# Fitting a minibinder to a Nocardiaceae acetyltransferase

The surface this binder covers on its target, an acetyltransferase from Nocardiaceae, is a largely hydrophobic patch formed by a loop, a strand and a neighbouring helix. The 77-residue minibinder lays its first two helices across it.

Target sequence: MTGQVTTDSTFTAVSGTRSGSVTVRSTEHGLPIAVAIDDREMRYGGTVLAATILQQCERASATARAQRRTVLAEDGVPAEVLDRLGLPTSARVAAAANEDLAEDVAPASWLRPV

Starting binder: SELEEIAETYKRFIKILQENGANAEDIIEIVNALVKYHFRSPDSREEEEEVREMLEEEFEEVAEEDAKKKKAKKKKQ

The two are predicted to dock like this:
């Protein structure tokens, strides 16, 4: 007798904009199964909103795939196989989030030539 | 079917966008972009088309609702 296994394609994750204006729960494949949108985000028009939602879905799906990678690694799947499956590490997902933060930061005068 | 469940998820998302005040052009643009991302693999072309076909009636209903809102605004003179 075996219990029900959740690893059969039910990984999801949440991602949101820094301001909290858009928050998405997505499957590993980017399907938005839950969305919260701040009224202010609706003012920018559909093209800006679509790009924002797509970005959050992409980040949430990467996070969900990293969860699957973690489970498979704990079951003994070698990293080479996980890489071939296209599953990112949690560190890679975190590094991608840091790059998004750096891109949002305006250049600051504190950077000085020596 | 799995494709029908995916389409139903997008239909719920369309209603959420309408409730938040998005117009039909914005809704269609957003949902089309999300469908394209979901089926981004070249092996998924047929699945993408099938889901797009399942959403056509919903997109038409959204466009009709927008047209009604525009006519209702002009009715008050």
């Amino acid at each position: 007798m075996t219990g029900q296994v959740t690893t059969d394609s039910t990984f999801t994750a949440v991602s949101g904009t820094r301001s909290g204006s858009v928050t998405v729960r997505s499957t590993e494949h980017g399907l938005p199964i839950a969305v919260a949108i701040d009224d202010r985000e609706m003012r920018y028009g559909g093209t800006v909103l679509a790009a924002t939602i797509l970005q959050q879905c992409e980040r949430a799906s990467a996070t969900a795939r990293a969860q699957r990678r973690t489970v498979l690694a704990e079951d003994g799947v070698p990293a080479e196989v996980l890489d071939r499956l296209g599953l990112p590490t949690s560190a890679r997902v975190a590094a991608a989030a840091n790059e998004d933060l750096a891109e949002d930061v305006a250049p600051a005068s504190w950077l000085r030539p020596v | 079917s799995e494709l029908e469940e995916i389409a139903e998820t997008y239909k719920r998302f369309i209603k959420i966008l309408q409730e938040n005040g998005a117009n039909a052009e914005d809704i269609i643009e957003i949902v089309n972009a999300l469908v394209k991302y979901h089926f981004r693999s070249p092996d998924s072309r047929e699945e993408e088309e099938e889901v797009r076909e399942m959403l056509e009636e919903e997109f038409e209903e959204v466009a009709e609702e927008d047209a009604k809102k525009k006519k209702a605004k002009k009715k008050k003179q």

All structures and outcomes here are computed predictions, so real binding may differ. Each round changes the baseline, the best binder so far, and changes carry forward only when the variant becomes the new baseline.

## Round 1

Q: With alanine in place of Leu17, does the binder hold the target any differently?

A: Not really; the predicted hold is about the same, and the baseline stays. Leu17, in helix 1, only grazes target Ile37 and Met42. Alanine makes no steady contact, but there seems little to lose.

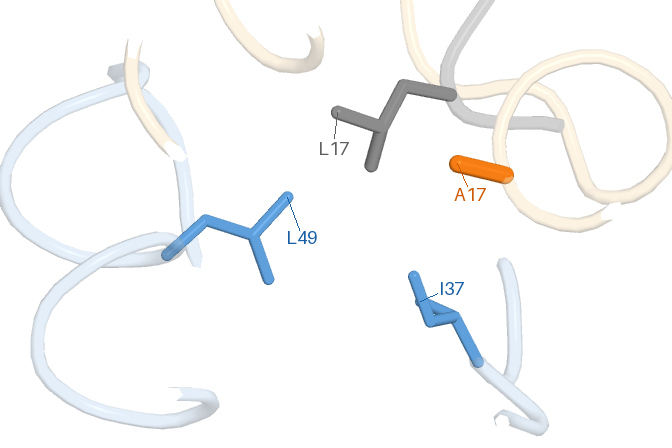
Alanine in place of Leu17 near target Ile37 and Leu49, with the old side chain gray, the new orange and target residues blue. Here and below, any dashes link polar atoms that lie close in one sampled model; the description keeps to bonds found in a majority of the models.

## Round 2

Q: What is the net effect of arginine in place of Leu17 and histidine in place of Glu29?

A: A net loss in predicted binding. Glu29, in helix 2, hydrogen-bonds to target Thr47, while the variant has no reliable placement. Arginine may be too large and polar for the hydrophobic surroundings of position 17, though either change could be responsible.

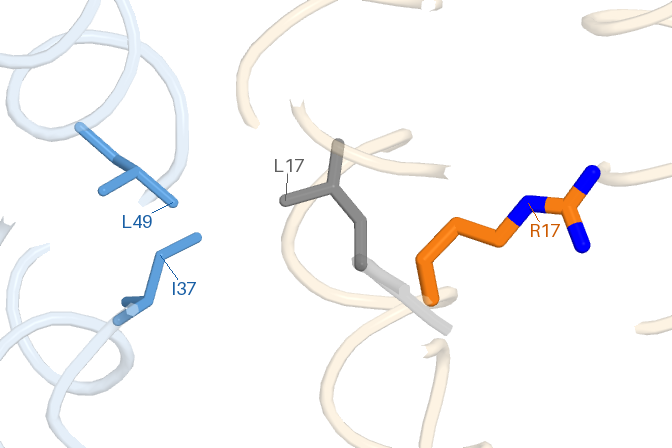
Arginine in place of Leu17, overlaid on the baseline pose beside target Ile37 and Leu49.

## Round 3

Q: Will aspartate in place of Glu29 let the binder engage more strongly?

A: No, about as strongly in the prediction, so glutamate stays. The shorter acid loses the packing and hydrogen bond with target Thr47, suggesting that these are dispensable.

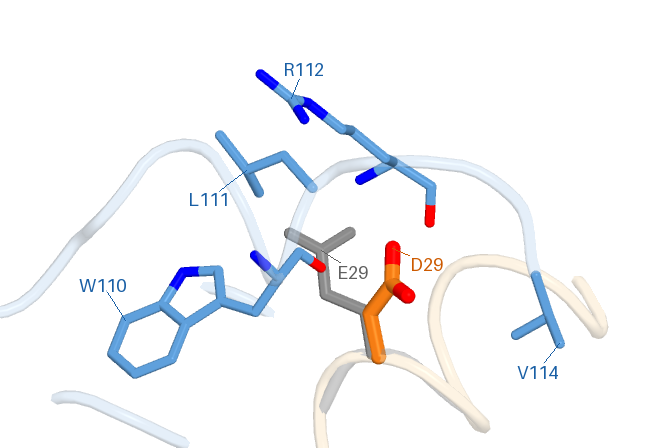
Aspartate in place of Glu29, with the old binder overlaid on the new pose near target Trp110, Leu111, Arg112 and Val114.

## Round 4

Q: Would you expect asparagine in place of Ile30 and tyrosine in place of Leu34 to destabilise the complex?

A: Yes, it is predicted to be less stable. From helix 2, Ile30 rests against target Leu49 and Ala50, and Leu34 against target Pro32, Ile53, Leu54 and Cys57. The variant's position is uncertain, perhaps because a polar amide and a bulky ring suit this greasy surface poorly.

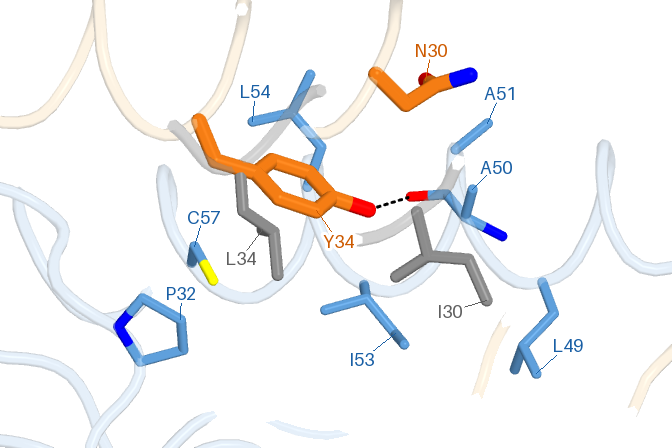
Asparagine in place of Ile30 and tyrosine in place of Leu34, near target Pro32, Leu49, Ala50, Ile53 and Leu54.

## Round 5

Q: Are histidine in place of Tyr37 and lysine in place of Ser41 expected to increase affinity?

A: Yes, a large increase is expected, and this becomes the baseline. Tyr37, in helix 2, lies against target Gly30, Leu54 and Glu58 and hydrogen-bonds to target Ser61. The smaller histidine still meets target Leu54 and Glu58, and hydrogen-bonds to the latter. Loop position 41 makes no steady contact before or after.

Elsewhere, binder Asn20 gains a hydrogen bond to the backbone of target Ile37, and binder Arg40 no longer sits near the like charge of target Arg65. Better polar pairing may explain the gain, but neither change can be credited alone.

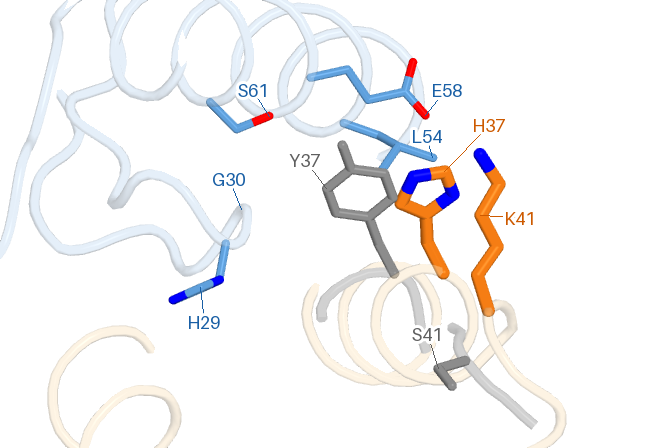
Histidine in place of Tyr37 and lysine in place of Ser41, near target Gly30, Leu54, Glu58 and Ser61.

## Round 6

Q: What would you expect from tryptophan in place of Phe13 and asparagine in place of Leu34?

A: Expect much weaker binding. Phe13, in helix 1, nestles against target Pro32, Val35 and Ile53, while Leu34 covers target Ile53 and Leu54. No dependable arrangement emerges for the variant. Tryptophan may crowd the patch, and asparagine removes hydrophobic surface.

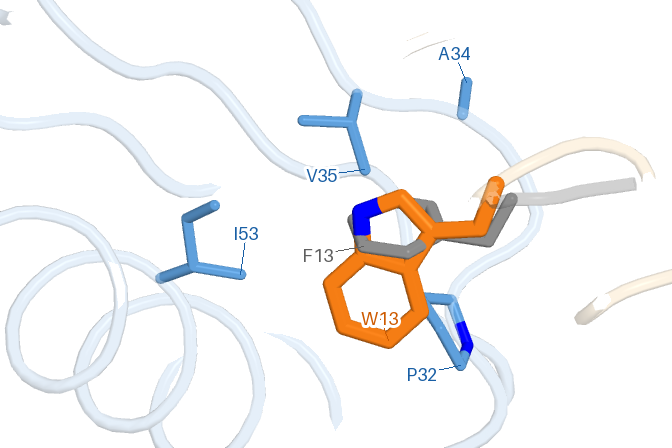
Tryptophan in place of Phe13, among target Pro32, Ala34, Val35 and Ile53.

## Round 7

Q: With phenylalanine in place of Thr9 and tyrosine in place of Leu17, does the binder hold on differently?

A: Yes, its predicted hold is far weaker. In helix 1, Thr9 brushes target Leu31, Pro32 and Ile33, and Leu17 brushes target Val35, Ile37 and Ile53. The variant cannot be placed reliably, so light contact may not mean room for a ring.

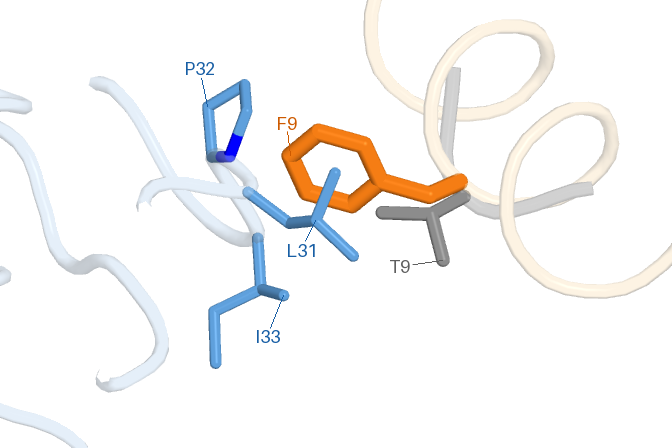
Phenylalanine in place of Thr9, overlaid on the baseline pose beside target Leu31, Pro32 and Ile33.

## Round 8

Q: What is the net effect of valine in place of Tyr10 and tyrosine in place of Phe13?

A: A large net loss in predicted binding. Tyr10 covers target Leu31 and Pro32, next to the patch under binder Phe13. The variant's placement is unclear. Valine may fall short of the target loop, while the new hydroxyl may end up buried without a partner.

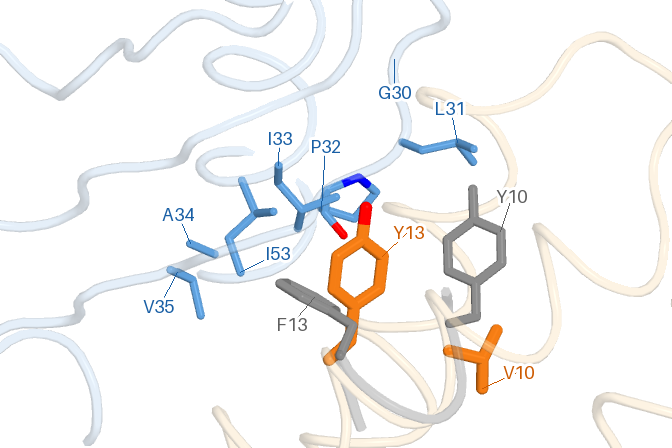
Valine in place of Tyr10 and tyrosine in place of Phe13, overlaid on the baseline pose near target Leu31, Pro32, Val35 and Ile53.

## Round 9

Q: Will arginine in place of His38 let the binder engage more strongly?

A: Yes, stronger engagement is predicted, and arginine joins the baseline. Both residues, in helix 2, touch target Leu31 and hydrogen-bond to the backbone of target His29. Arginine's reach may let the binder settle differently, as binder Asn20 now meets target Val35 and binder Ala22 meets target Met42.

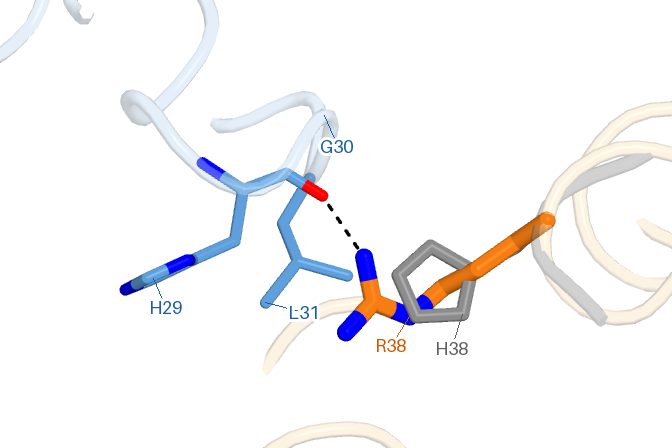
Arginine in place of His38, with the old binder overlaid on the new pose beside target His29, Gly30 and Leu31.

## Round 10

Q: Would tyrosine in place of both Ile6 and Arg38 destabilise the complex?

A: Yes, severely, according to the prediction. Both original residues lean on target Leu31, and Arg38 also bonds to that loop's backbone. The variant has no trustworthy pose, possibly because rigid rings cannot reproduce this fit.

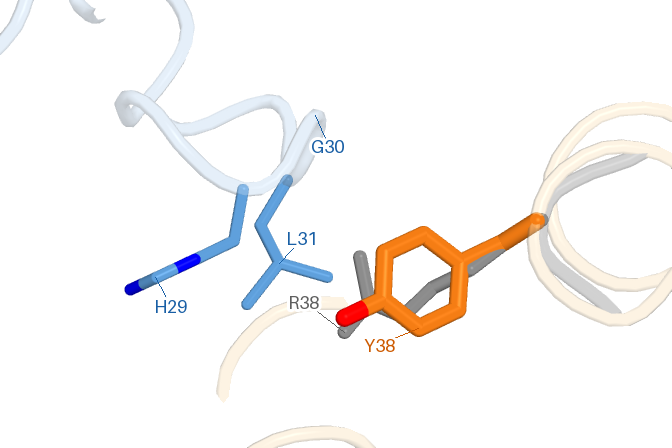
Tyrosine in place of Arg38, overlaid on the baseline pose beside target His29, Gly30 and Leu31.

## Round 11

Q: Are arginine in place of Phe13 and tyrosine in place of Ile30 expected to increase affinity?

A: No; a large decrease is expected. Phe13 meets target Pro32 and Val35, and Ile30 meets target Leu49, Ala50 and Ile53. The variant sits differently, with neither replacement in steady contact. Charge and added bulk probably disrupt the hydrophobic centre.

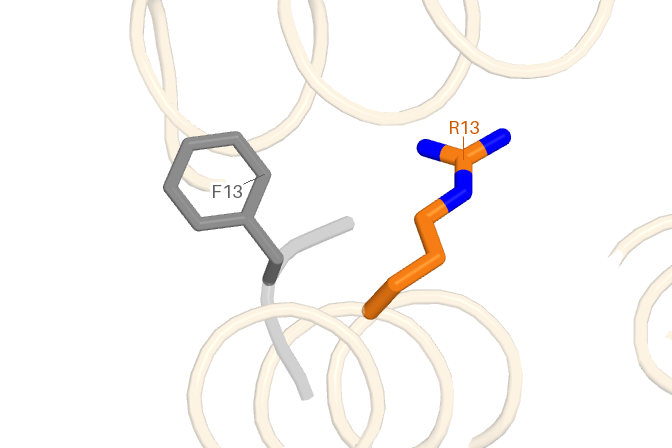
Arginine in place of Phe13, with the old binder overlaid on the new pose.

## Round 12

Q: What would you expect from leucine in place of both Ile16 and Arg52?

A: Expect stronger binding; both changes enter the baseline. Ile16, in helix 1, presses on target Ala34, whereas leucine only skims target Ile33, Ala34 and Val35. Position 52, in helix 3, has no steady target contact either way. The contacts do not explain this gain.

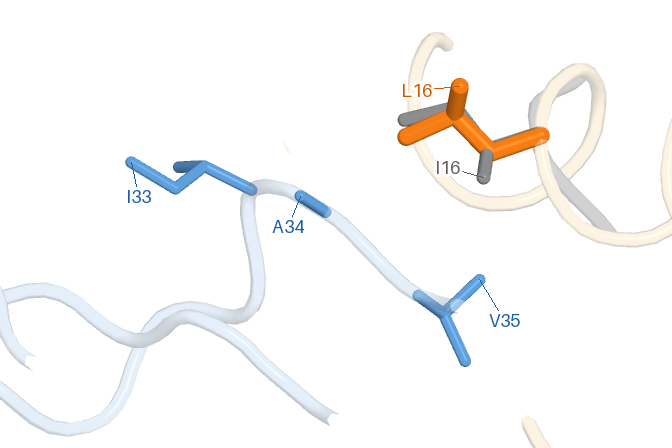
Leucine in place of Ile16, beside target Ile33, Ala34 and Val35.

## Round 13

Q: With tyrosine in place of Leu17, does the binder hold on differently?

A: Yes, the modelled hold is far weaker. Leucine lightly touches target Val35, Ile37 and Ile53, while tyrosine leaves the binder's position uncertain. Since alanine is tolerated in round 1, excess size is a plausible cause, and this change might suffice to explain round 7.

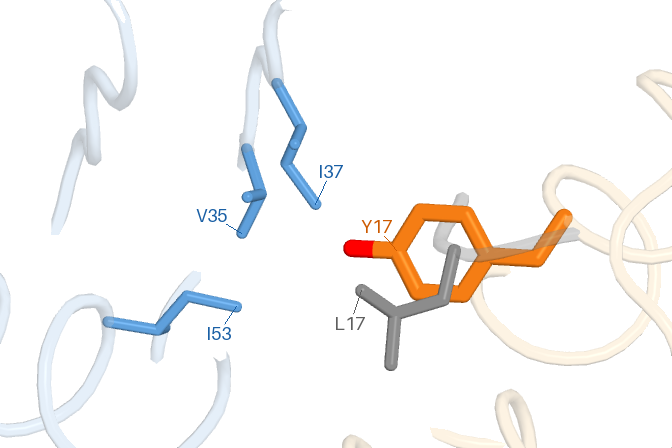
Tyrosine in place of Leu17, beside target Val35, Ile37 and Ile53.

## Round 14

Q: What is the net effect of asparagine in place of Glu29 and phenylalanine in place of Ile30?

A: A large predicted loss in binding. Glu29 hydrogen-bonds to target Thr47, and Ile30 fits against target Leu49, Ala50 and Ile53. The variant finds no convincing fit. Crowding by the ring is plausible, though the changes are not separated.

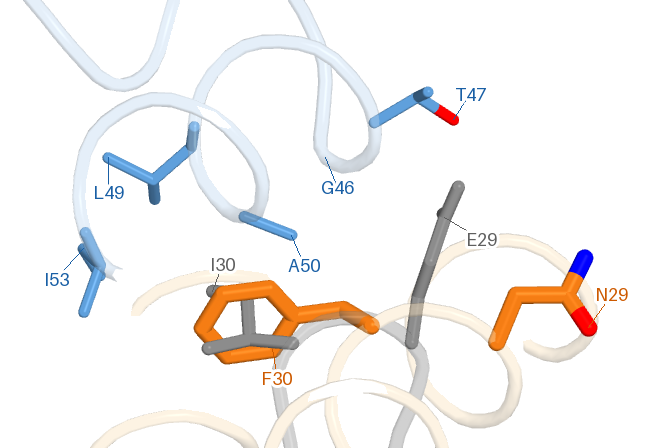
Asparagine in place of Glu29 and phenylalanine in place of Ile30, near target Thr47, Leu49, Ala50 and Ile53.

## Round 15

Q: Will valine in place of Tyr10 and tryptophan in place of Leu16 strengthen engagement?

A: No, predicted engagement is far weaker. Tyr10 covers target Leu31 and Pro32, and Leu16 skims the target strand, but the variant's contacts cannot be assigned reliably. Lost loop coverage, crowding at the strand, or both may be responsible.

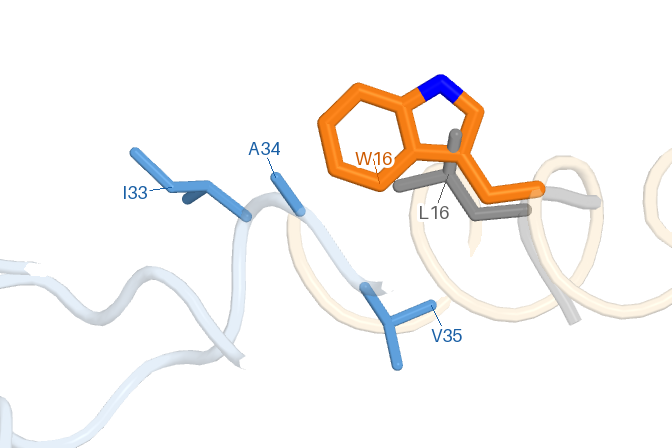
Tryptophan in place of Leu16, overlaid on the baseline pose beside target Ile33, Ala34 and Val35.

## Round 16

Q: Would isoleucine in place of Phe13 and glutamine in place of Glu29 destabilise the complex?

A: Yes, a much less stable complex is predicted. Isoleucine still touches target Pro32 and Val35 but misses target Ile53, and glutamine loses the hydrogen bonds to target Thr47. Binder Asn20 also loses its bonds to the backbone of target Val35 and Ile37, suggesting that the disturbance spreads.

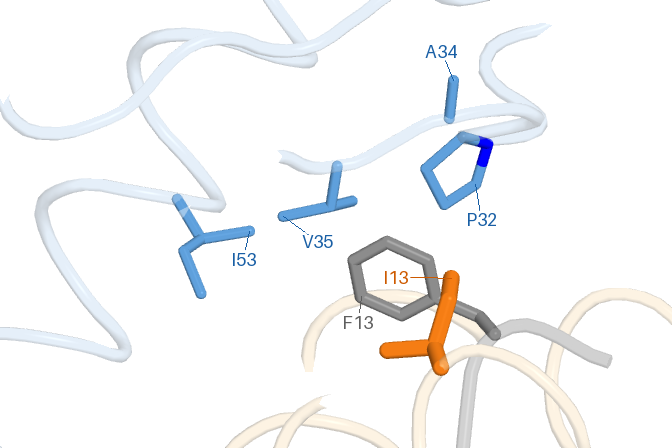
Isoleucine in place of Phe13, among target Pro32, Ala34, Val35 and Ile53.

## Round 17

Q: Is alanine in place of Lys73 expected to increase affinity?

A: No; little change is expected, and lysine stays. Neither residue makes steady target contact from this spot in helix 3.

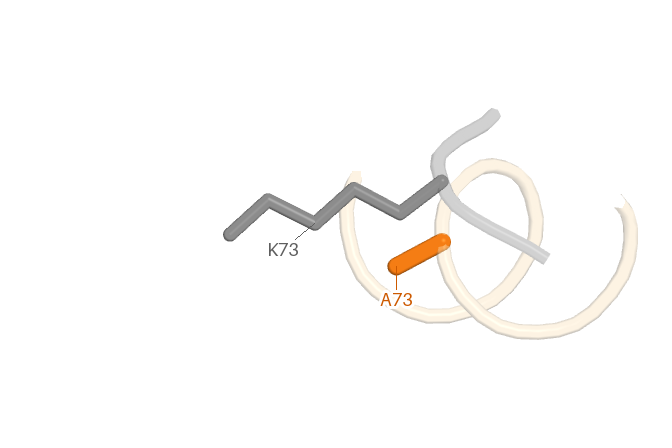
Alanine in place of Lys73, with the old binder overlaid on the new pose.

## What this target wants

The best design comes from round 12 and is predicted to bind far better than the start. It carries Leu16, His37, Arg38, Lys41 and Leu52.

Final binder: SELEEIAETYKRFIKLLQENGANAEDIIEIVNALVKHRFRKPDSREEEEEVLEMLEEEFEEVAEEDAKKKKAKKKKQ

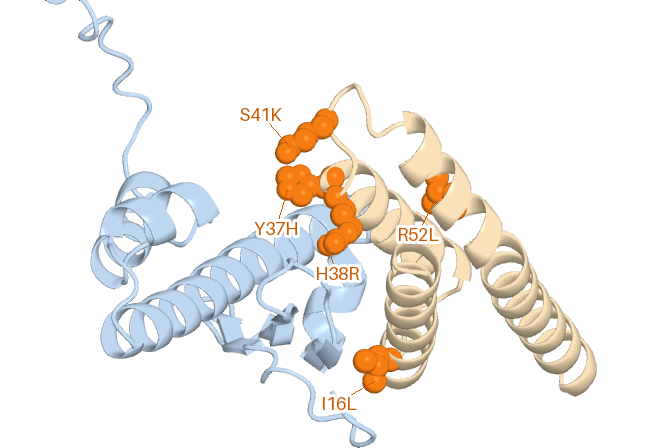
The final complex, with the target pale blue, the binder pale orange and changed side chains as orange spheres.

The predictions favor a closely fitted hydrophobic centre. Binder Ile6 and the aromatic Tyr10 cover target Leu31, binder Phe13 spans target Pro32, Val35 and Ile53, and the binder's aliphatic Ile30 and Leu34 lie along the target helix.

Around that centre, they favor hydrogen-bonding side chains on the binder: Asn20, Asp26 and Arg38 reach the target backbone, and His37 pairs with target Glu58. Binder Glu29 bonds to target Thr47, although aspartate does about as well in the starting design. Of the retained changes, only Arg38 is shown to help alone.

The predictions argue for keeping binder position 17 small or aliphatic. Judging from paired changes, they also favor avoiding new rings at positions 6, 16, 30 and 38, a shorter side chain at 10, and polar or charged residues at 13, 30 and 34.